# Antibody Fv design against thioredoxin

The target was thioredoxin from Bacillales: MAIVHVTDQTFETEVEKQEGTVLVDFWATWCGPCKMLSPVLDDFESEFGDQLKVAKINVDDNLQTTGNFAVMGVPTLILFQDGVAIDQVSGYRSKDQIKAWIDSQTK

Starting heavy chain (HC) and light chain (LC), each numbered sequentially: VH: QVQLQQSGAELVRAGSSVKMSCKASGYSSTSSTFNWVKQRPGQGLEWIGYITVYIGFASYNEKFKGKTTLTVDRSSSTAYMQLRSLTSEDAAVYFCARAHPETYIRLGGLTESWGQGTTLTVSS VL: DIQMTQTTSSLSASLGDRVTISCRASQDIYKYLNWYQQKPDGTVKLLIYYNNKLESGVPSRFSGSGSGTDYSLTISNLEHEDIATYFCQQPYFTPLTFGGGTKLEIK

A model of the two together, with the target as the first chain:
């Protein structure tokens, strides 16, 4: 699988109507820690992409979704299970930290 | 300006549960959150977690998972926090605070208002 | 977790003085740093957000500065109403964390 770039128009189909686990990255072009997280997510998806889906959404271009989930800053990762948001973390995290977080939520 | 009114002080027996409330009045956005913060006497502030107003999604500090349940009634703009299996460690003042979405993307954090706090006393 | 450290737990100053309260984060927080004032009656209010931006209604004698891991709050021309405990807080990395506070007394 590959990282899916979603919008306000595609978020329901790509995230909320998906069975299984979806990790969603809320990011912005002006965000330094988001730039550091991008290659981490690429590496994460290359290793775990057949176990879960990774999606990214730009907060400046997608105000409806950003507002609906009350994203307070960037980067923010929201974990979805069977289309329902189950947890959220903010700030830069390493691949191992993201994996440990996801495992703690999905068991 | 949003005003947050918290429920009154509680004296509760160890081992039982308590549920406290935080009601928002004035201008309010469905895109905001209710955050909860614990302050023990002579100690700093601990973030418990938040709940989103629009969808009712809650996220917790790992330290408080299992101890707390956050809920919201969107129609009344009221958030609730339940604490279970109370011990003396839970005796504290509990604050609610809202983050306003207008500034959240670029500035982050709790930029709106804080409630007056709810004092919880736990008896043996 | 990001540890927020205020090494000065209390300080005493005279009316009209300038004081500086320091706050250090255990890692870069990208200027996502807020300052709160807790009055002796326990009420809390936001003073400064995003390092150096003044909340509405806060006197201009309050100012913030810093970058990376090192931040400070400066209060000039101290007044009686400034008797309070001051907390820094980072909203960048979950869990959100606060400094231990600096209690200001005016003699």
């Amino acid at each position: 699988m590959a990282i899916v770039h979603v919008t306000d128009q595609t978020f329901e189909t790509e995230v909320e109507k998906q069975e299984g686990t979806v990790l969603v990255d809320f990011w912005a072009t002006w965000c330094g820690p988001c730039k550091m997280l991008s290659p981490v997510l690429d590496d994460f998806e290359s290793e775990f992409g057949d176990q879960l889906k990774v999606a990214k959404i730009n907060v400046d271009d997608n105000l409806q979704t950003t507002g609906n989930f009350a994203v307070m800053g960037v980067p923010t990762l929201i974990l979805f299970q069977d289309g329902v948001a189950i947890d959220q973390v903010s700030g830069y995290r390493s691949k191992d930290q993201i994996k440990a977080w996801i495992d703690s939520q999905t068991k | 300006q949003v005003q947050l009114q918290q429920s009154g002080a509680e004296l509760v027996r160890a081992g039982s549960s308590v549920k406290m409330s935080c009601k928002a009045s004035g201008y309010s956005s469905t895109s905001s959150t209710f955050n909860w913060v614990k302050q023990r006497p002579g100690q700093g502030l601990e973030w418990i977690g938040y709940i989103t107003v629009y969808i009712g999604f809650a996220s917790y500090n790992e330290k408080f998972k299992g101890k707390t349940t956050l809920t919201v009634d969107r129609s009344s703009s009221t958030a609730y926090m339940q604490l279970r299996s109370l011990t003396s460690e839970d005796a504290a003042v509990y604050f609610c605070a809202r983050a306003h979405p207008e500034t959240y993307i670029r500035l982050g954090g709790l930029t709106e208002s804080w409630g007056q706090g709810t004092t919880l006393t736990v008896s043996s | 977790d990001i540890q927020m450290t205020q090494t000065t737990s209390s300080l005493s100053a005279s009316l009209g003085d300038r004081v500086t309260i320091s706050c250090r984060a255990s890692q870069d927080i990208y200027k996502y740093l807020n300052w709160y004032q807790q009055k002796p009656d326990g009420t809390v209010k936001l003073l400064i957000y995003y390092n150096n931006k003044l909340e509405s209604g806060v006197p201009s004698r309050f100012s913030g500065s810093g970058s990376g891991t090192d931040y400070s709050l400066t209060i000039s021309n101290l007044e009686h109403e400034d008797i309070a405990t001051y907390f820094c807080q980072q909203p960048y990395f979950t869990p959100l964390t606060f400094g231990g506070g600096t209690k200001l007394e005016i003699k």

All structures and binding outcomes here were computed, not measured.

## Trial 1: LC Y92Q

In the presence of LC Y92Q, predicted binding appeared diminished relative to the parent sequence (the best design so far, here the starting one). In CDR-L3, LC Tyr92 had rested against target Pro33 and Gly91 and hydrogen-bonded with target Ser90, Gly91 and Tyr92. Glutamine kept only the bond from its backbone to Ser90, suggesting that a flexible amide could not stand in for the phenol ring.

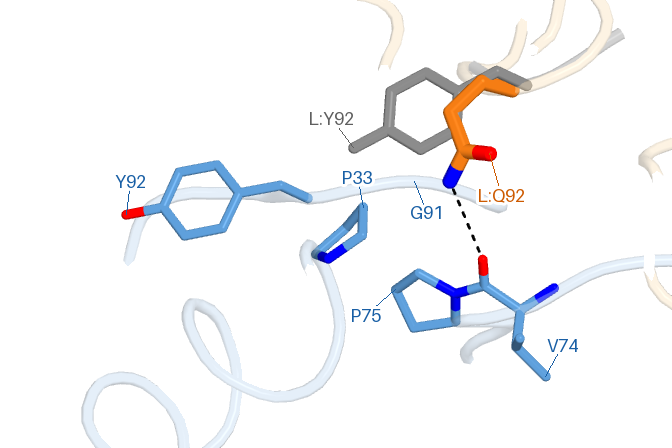
LC Y92Q, with the old side chain in gray, the new one in orange, and target residues including Pro33, Gly91 and Tyr92 in blue. In every panel, a dashed line is a polar contact in that particular model; only those that persist from model to model count as bonds in the text.

## Trial 2: LC Y30F

When the binder took on LC Y30F, the result was an improvement in predicted binding. This CDR-L1 ring lay against target Pro33 with or without its hydroxyl, which may have been dispensable beside a nonpolar proline. Elsewhere, HC Gly109 gained a backbone-to-backbone hydrogen bond with target Met72, while HC Arg106 lost its salt bridge to target Asp60, so the source of the gain was uncertain. The variant became the parent sequence.

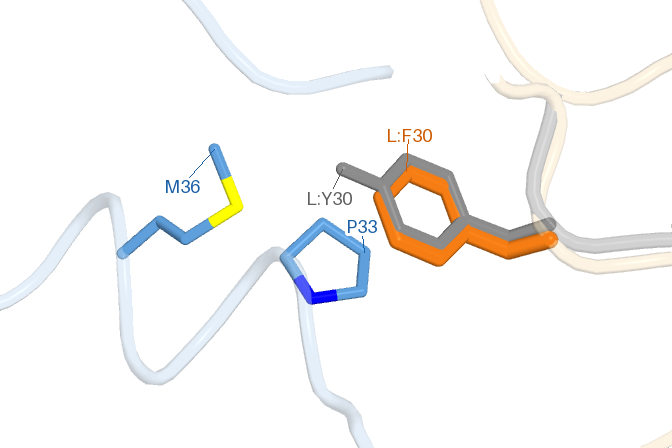
LC Y30F with target Pro33 and Met36.

## Trial 3: HC P101I + I105L

The HC P101I + I105L variant's modelled affinity seemed about the same as that of the parent sequence, which was retained. In CDR-H3, Ile101 reached target Thr66 and Met72, where proline had made no lasting contact. HC Leu105 still met target Val59 but exchanged Val71, Met72 and Gly73 for Thr66, and the HC Gly109 backbone bond disappeared. Gains and losses may have cancelled.

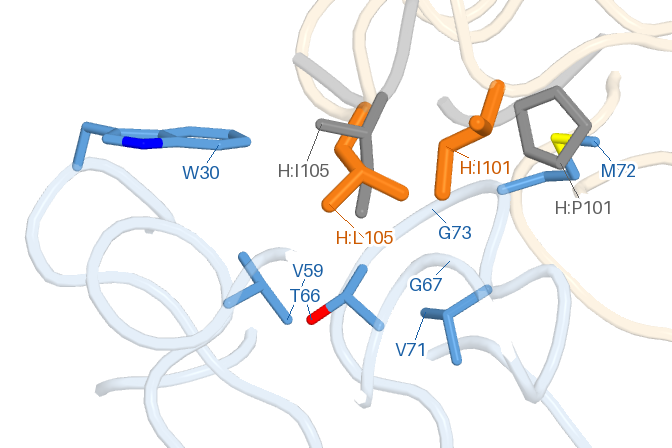
HC P101I + I105L with target Val59, Thr66, Val71, Met72 and Gly73.

## Trial 4: HC G108R + G109E

With HC G108R + G109E in place, predicted binding fell sharply. HC Gly108 had grazed target Met72, and HC Gly109 had bonded to its backbone. Neither charged replacement held a target contact, and HC Ile105 came away from target Val71. CDR-H3 may have needed glycine's small size or backbone freedom at one or both positions.

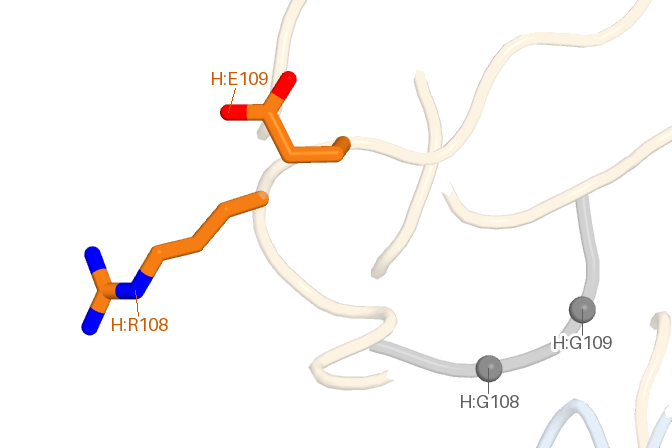
HC G108R + G109E, with the old binder superimposed on the new pose and no target residue near enough to draw.

## Trial 5: HC Y50F + LC F93S

In the presence of HC Y50F + LC F93S, computed binding appeared essentially unaffected, and the parent sequence was kept. HC Phe50 stayed against target Gln88 but lacked tyrosine's hydrogen bond to it. LC Ser93 traded phenylalanine's packing against target Gly91 and Arg93 for hydrogen bonds to target Arg93 and the Ser90 backbone. These polar contacts may have offset the losses.

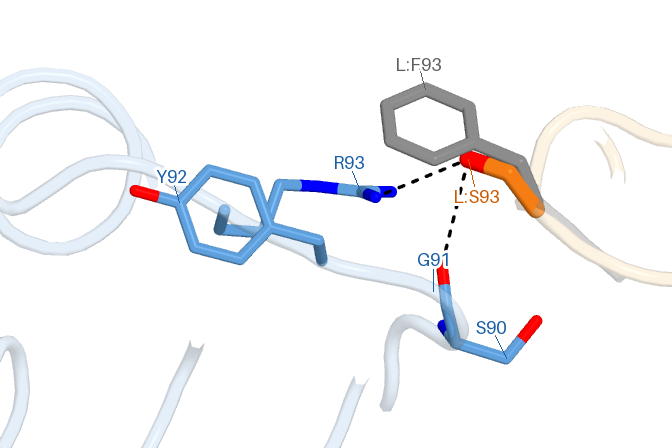
LC F93S with target Ser90, Gly91 and Arg93.

## Trial 6: HC R106F

Giving the binder HC R106F resulted in a predicted loss of binding strength. Arginine had lain against target Trp30, a common pairing of a cation with an aromatic ring, whereas phenylalanine only brushed target Met72. HC Ile105 also lost target Val71, and HC Gly109 its backbone bond, suggesting a wider disturbance of CDR-H3.

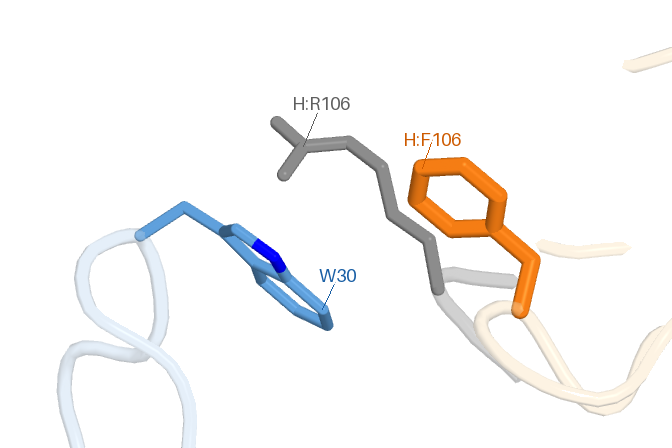
HC R106F with target Trp30.

## Trial 7: HC Y54F + P101I

The HC Y54F + P101I variant's predicted affinity seemed lower than that of the parent sequence. In CDR-H2, Phe54 met target Asn68 as tyrosine had, while HC Ile101 added contacts with target Ala70 and Met72 that proline had lacked. The contacts did not explain the decline, and neither replacement was tested alone.

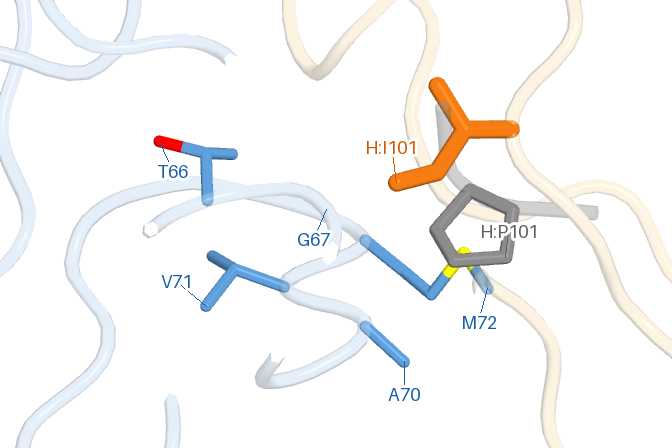
HC P101I with target Thr66, Ala70 and Met72.

## Trial 8: LC Y92I

With LC Y92I in place, modelled binding fell steeply. Isoleucine settled against target Gly73 and Val74, giving up all of tyrosine's packing partners and hydrogen bonds. LC Phe93 and Thr94 also lost their packing against target Arg93 and Val89, respectively. Hydrophobic bulk alone apparently could not keep CDR-L3 seated, and the return of the salt bridge from HC Arg106 to target Asp60 did not compensate.

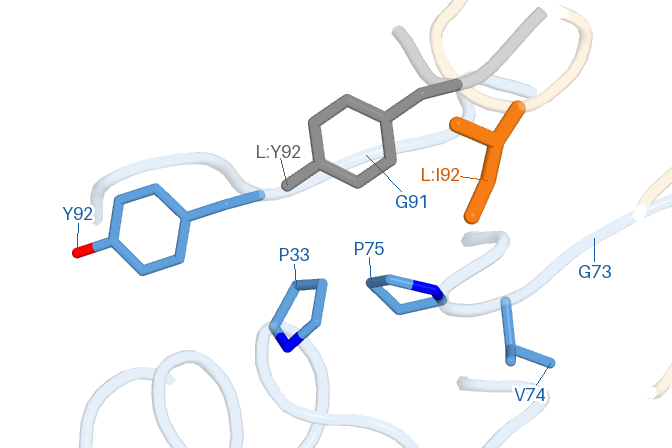
LC Y92I with target Pro33, Gly73, Val74 and Gly91.

## Trial 9: LC Y92F

In the presence of LC Y92F, predicted binding appeared greatly diminished. Removing just the hydroxyl eliminated the hydrogen bond to the backbone of target Tyr92. The ring shifted from target Pro33 and Gly91 to Gly73, Val74, Pro75 and Ser90, and the backbone pairing with Gly91 was lost. The hydroxyl therefore probably anchored the ring and helped position the loop.

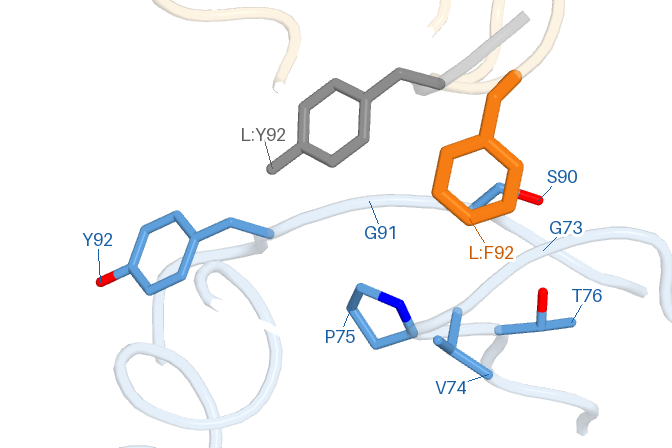
LC Y92F with target Gly73, Val74, Pro75, Ser90 and Tyr92.

## Trial 10: HC T33L + H100E

When the binder took on HC T33L + H100E, the result was an improvement in computed binding. In CDR-H1, Thr33 had only skimmed target Ala70 and Met72, whereas the longer, nonpolar leucine packed against both. HC Glu100 lightly touched Met72, where histidine had made no stable contact, and LC Phe30 gained target Met36. Better hydrophobic coverage was a plausible cause, although the replacements were not separated. Both joined LC Y30F in the parent sequence.

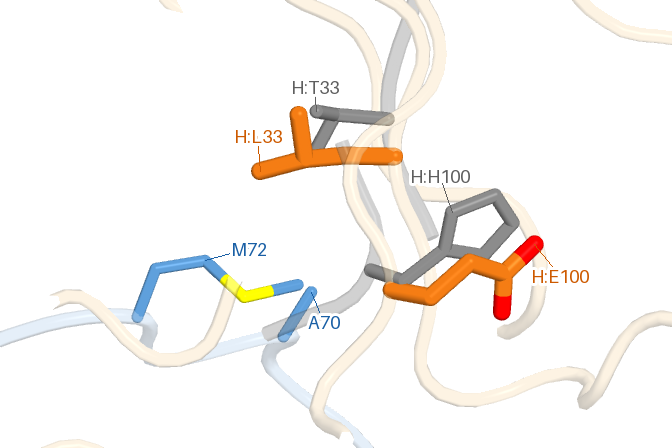
HC T33L + H100E with target Ala70 and Met72.

## Trial 11: LC F93N

The LC F93N variant's modelled affinity seemed far lower than that of the new parent sequence. Asparagine hydrogen-bonded to target Arg93 but gave up the ring's packing against that residue and target Gly91. HC Ala99 also lost target Met72, and LC Phe30 lost target Met36. Ring loss may not have been the whole cause, since serine, which also bonded to target Ser90, had been tolerated as part of trial 5.

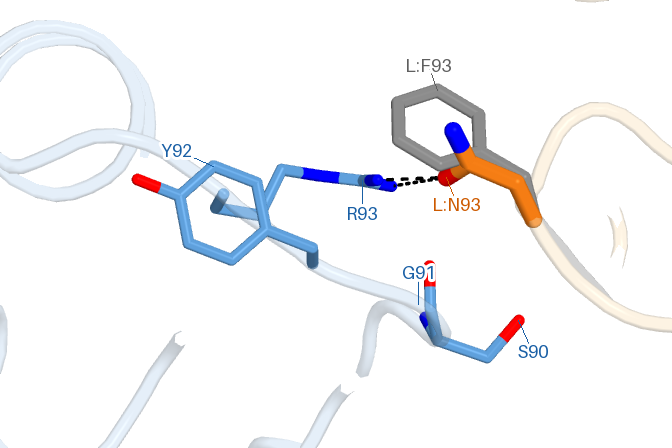
LC F93N with target Ser90, Gly91 and Arg93.

## Trial 12: HC T52V + P101L

With HC T52V + P101L in place, predicted binding fell. In CDR-H2, Val52 kept threonine's contact with target Ala70 and added Phe69. HC Leu101 met target Met72, as proline now did in the parent sequence. LC Tyr32 gained contacts with target Gly73 and Val74, but HC Ala99 and Ile105 lost target Met72 and Val71, respectively. These mixed changes pointed to no single cause.

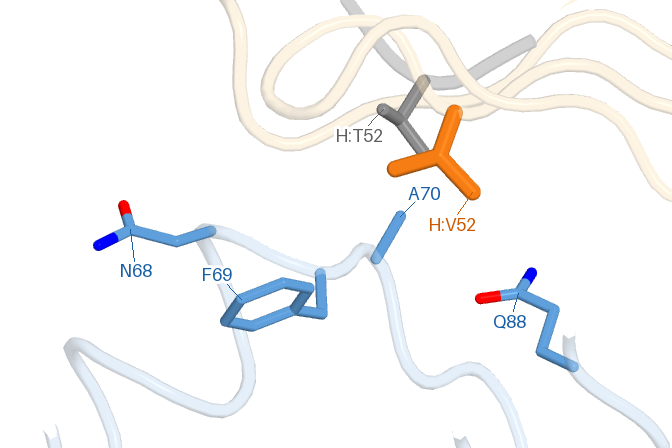
HC T52V with target Asn68, Phe69, Ala70 and Gln88.

## Trial 13: HC F57L

In the presence of HC F57L, modelled binding appeared about unchanged, so the parent sequence stayed. Leucine covered the same target strand as phenylalanine, from Ala85 to Gln88. This CDR-H2 position apparently did not need an aromatic ring for its packing.

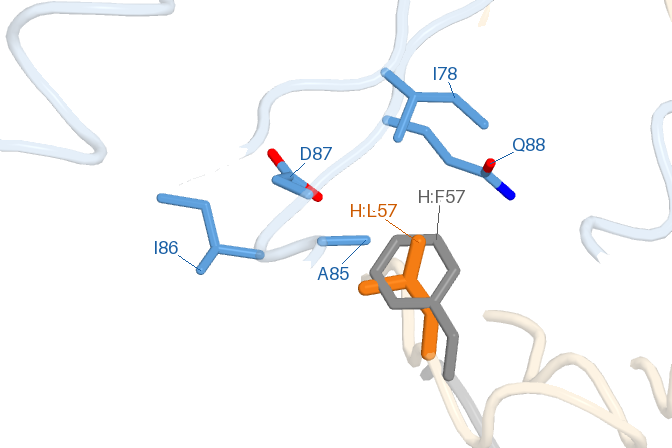
HC F57L with target Ala85, Ile86, Asp87 and Gln88.

## Trial 14: HC T52V

Giving the binder HC T52V alone resulted in weaker predicted binding. Valine again added target Phe69 to the existing Ala70 contact, so the contacts did not account for the loss. Because valine resembles threonine in shape, the hydroxyl may have mattered for solvation or loop conformation. This replacement could have been enough to cause the decline in trial 12.

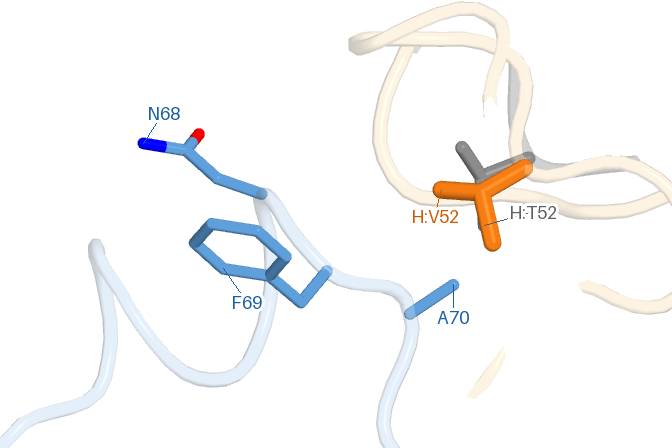
HC T52V with target Asn68, Phe69 and Ala70.

## Trial 15: LC Y32N + F93G

The LC Y32N + F93G variant's computed affinity seemed lower than that of the parent sequence. LC Asn32 lost tyrosine's faint contact with target Trp30. LC Gly93 merely grazed target Ser90 and Gly91, where phenylalanine had covered Gly91 and Arg93, and HC Ile105 lost target Gly73. Reduced packing probably contributed, though neither replacement could be singled out.

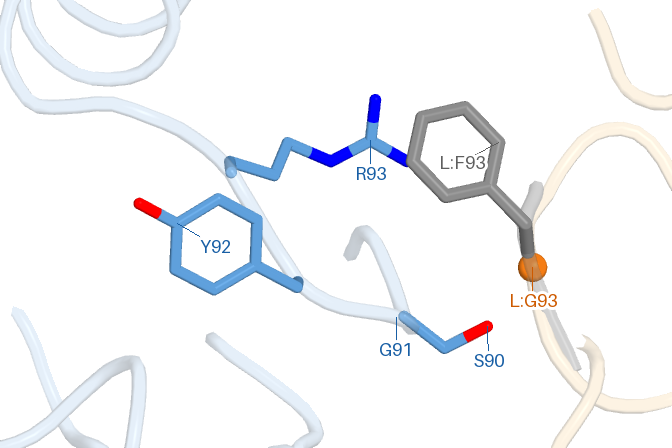
LC F93G with target Ser90, Gly91 and Arg93.

## Trial 16: HC L110Y + LC Y92P

With HC L110Y + LC Y92P in place, expected binding fell. HC Tyr110 made only a glancing contact with target Met72, where leucine had held none. LC Pro92 brushed target Gly73, Ser90 and Gly91 but kept none of tyrosine's hydrogen bonds. Proline lacks both the hydroxyl and a backbone NH, so the result fitted the other LC Tyr92 trials, though the HC replacement may also have played a part.

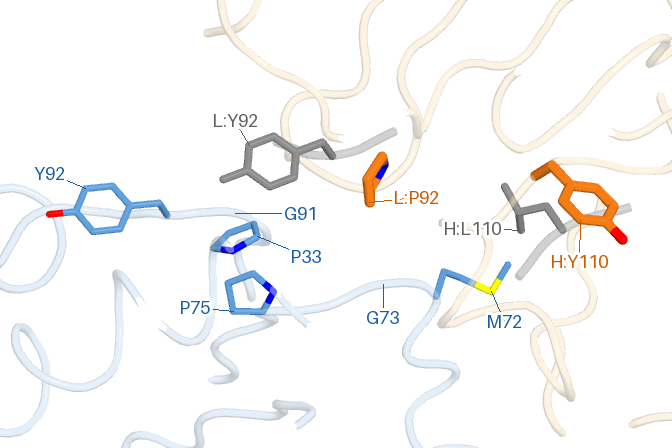
HC L110Y + LC Y92P with target Pro33, Met72, Gly73 and Gly91.

## Trial 17: LC T94L

In the presence of LC T94L, predicted binding appeared severely diminished. Threonine's hydroxyl had bonded to target Arg93 and to the backbone of target Ser90. Leucine extended the packing from target Val89 to Gln88 and Ser90, but lost both hydroxyl bonds and the backbone-to-backbone pairing with Ser90. This strand apparently rewarded well-placed polar groups more than added nonpolar surface.

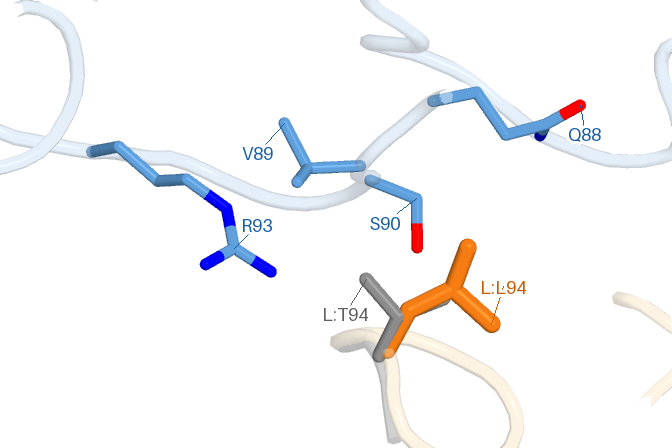
LC T94L with target Gln88, Val89, Ser90 and Arg93.

## Final design

The best design came from trial 10 and carried HC T33L + H100E together with LC Y30F. It was predicted to bind far better than the starting design, and its interface was modelled with confidence.

Final sequence: VH: QVQLQQSGAELVRAGSSVKMSCKASGYSSTSSLFNWVKQRPGQGLEWIGYITVYIGFASYNEKFKGKTTLTVDRSSSTAYMQLRSLTSEDAAVYFCARAEPETYIRLGGLTESWGQGTTLTVSS VL: DIQMTQTTSSLSASLGDRVTISCRASQDIFKYLNWYQQKPDGTVKLLIYYNNKLESGVPSRFSGSGSGTDYSLTISNLEHEDIATYFCQQPYFTPLTFGGGTKLEIK

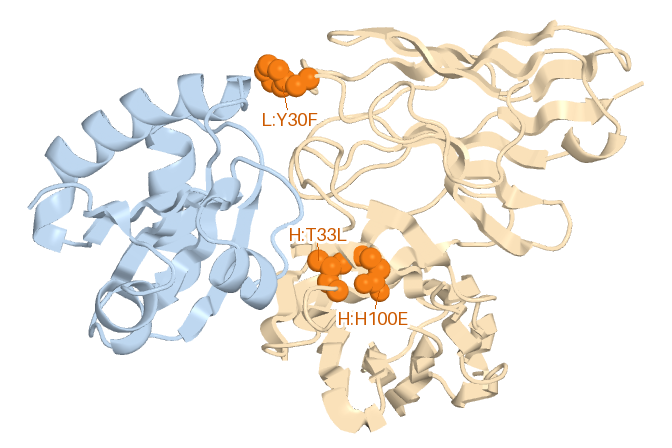
The final complex, with the target in pale blue, the binder in pale orange, and the side chains from HC T33L + H100E and LC Y30F as orange spheres.

## What the predictions favored

The predictions favored a hydrogen-bonded CDR-L3 along target Val89 to Arg93. This called for tyrosine at LC 92 and threonine at LC 94, both bonding through hydroxyl and backbone, and every replacement tried there fared worse. LC 93 suited phenylalanine, with serine tolerated in one paired trial.

Nonpolar target surfaces suited nonpolar partners: LC Phe30 on target Pro33 and Met36, and HC Leu33, introduced with Glu100, on target Ala70 and Met72. In CDR-H3, the favored arrangement had Ile105 against target Trp30, Val59 and Val71 to Val74, HC Arg106 against target Trp30, and glycines at HC 108 and 109. In CDR-H2, position 52 preferred threonine to valine, while 57 accepted phenylalanine or leucine.

The predictions argued against removing the CDR-L3 hydroxyls, placing asparagine at LC 93 or phenylalanine at HC 106, and swapping the glycine pair for charged residues. Extra packing alone was no guarantee of better predicted binding, especially when it displaced hydrogen bonds.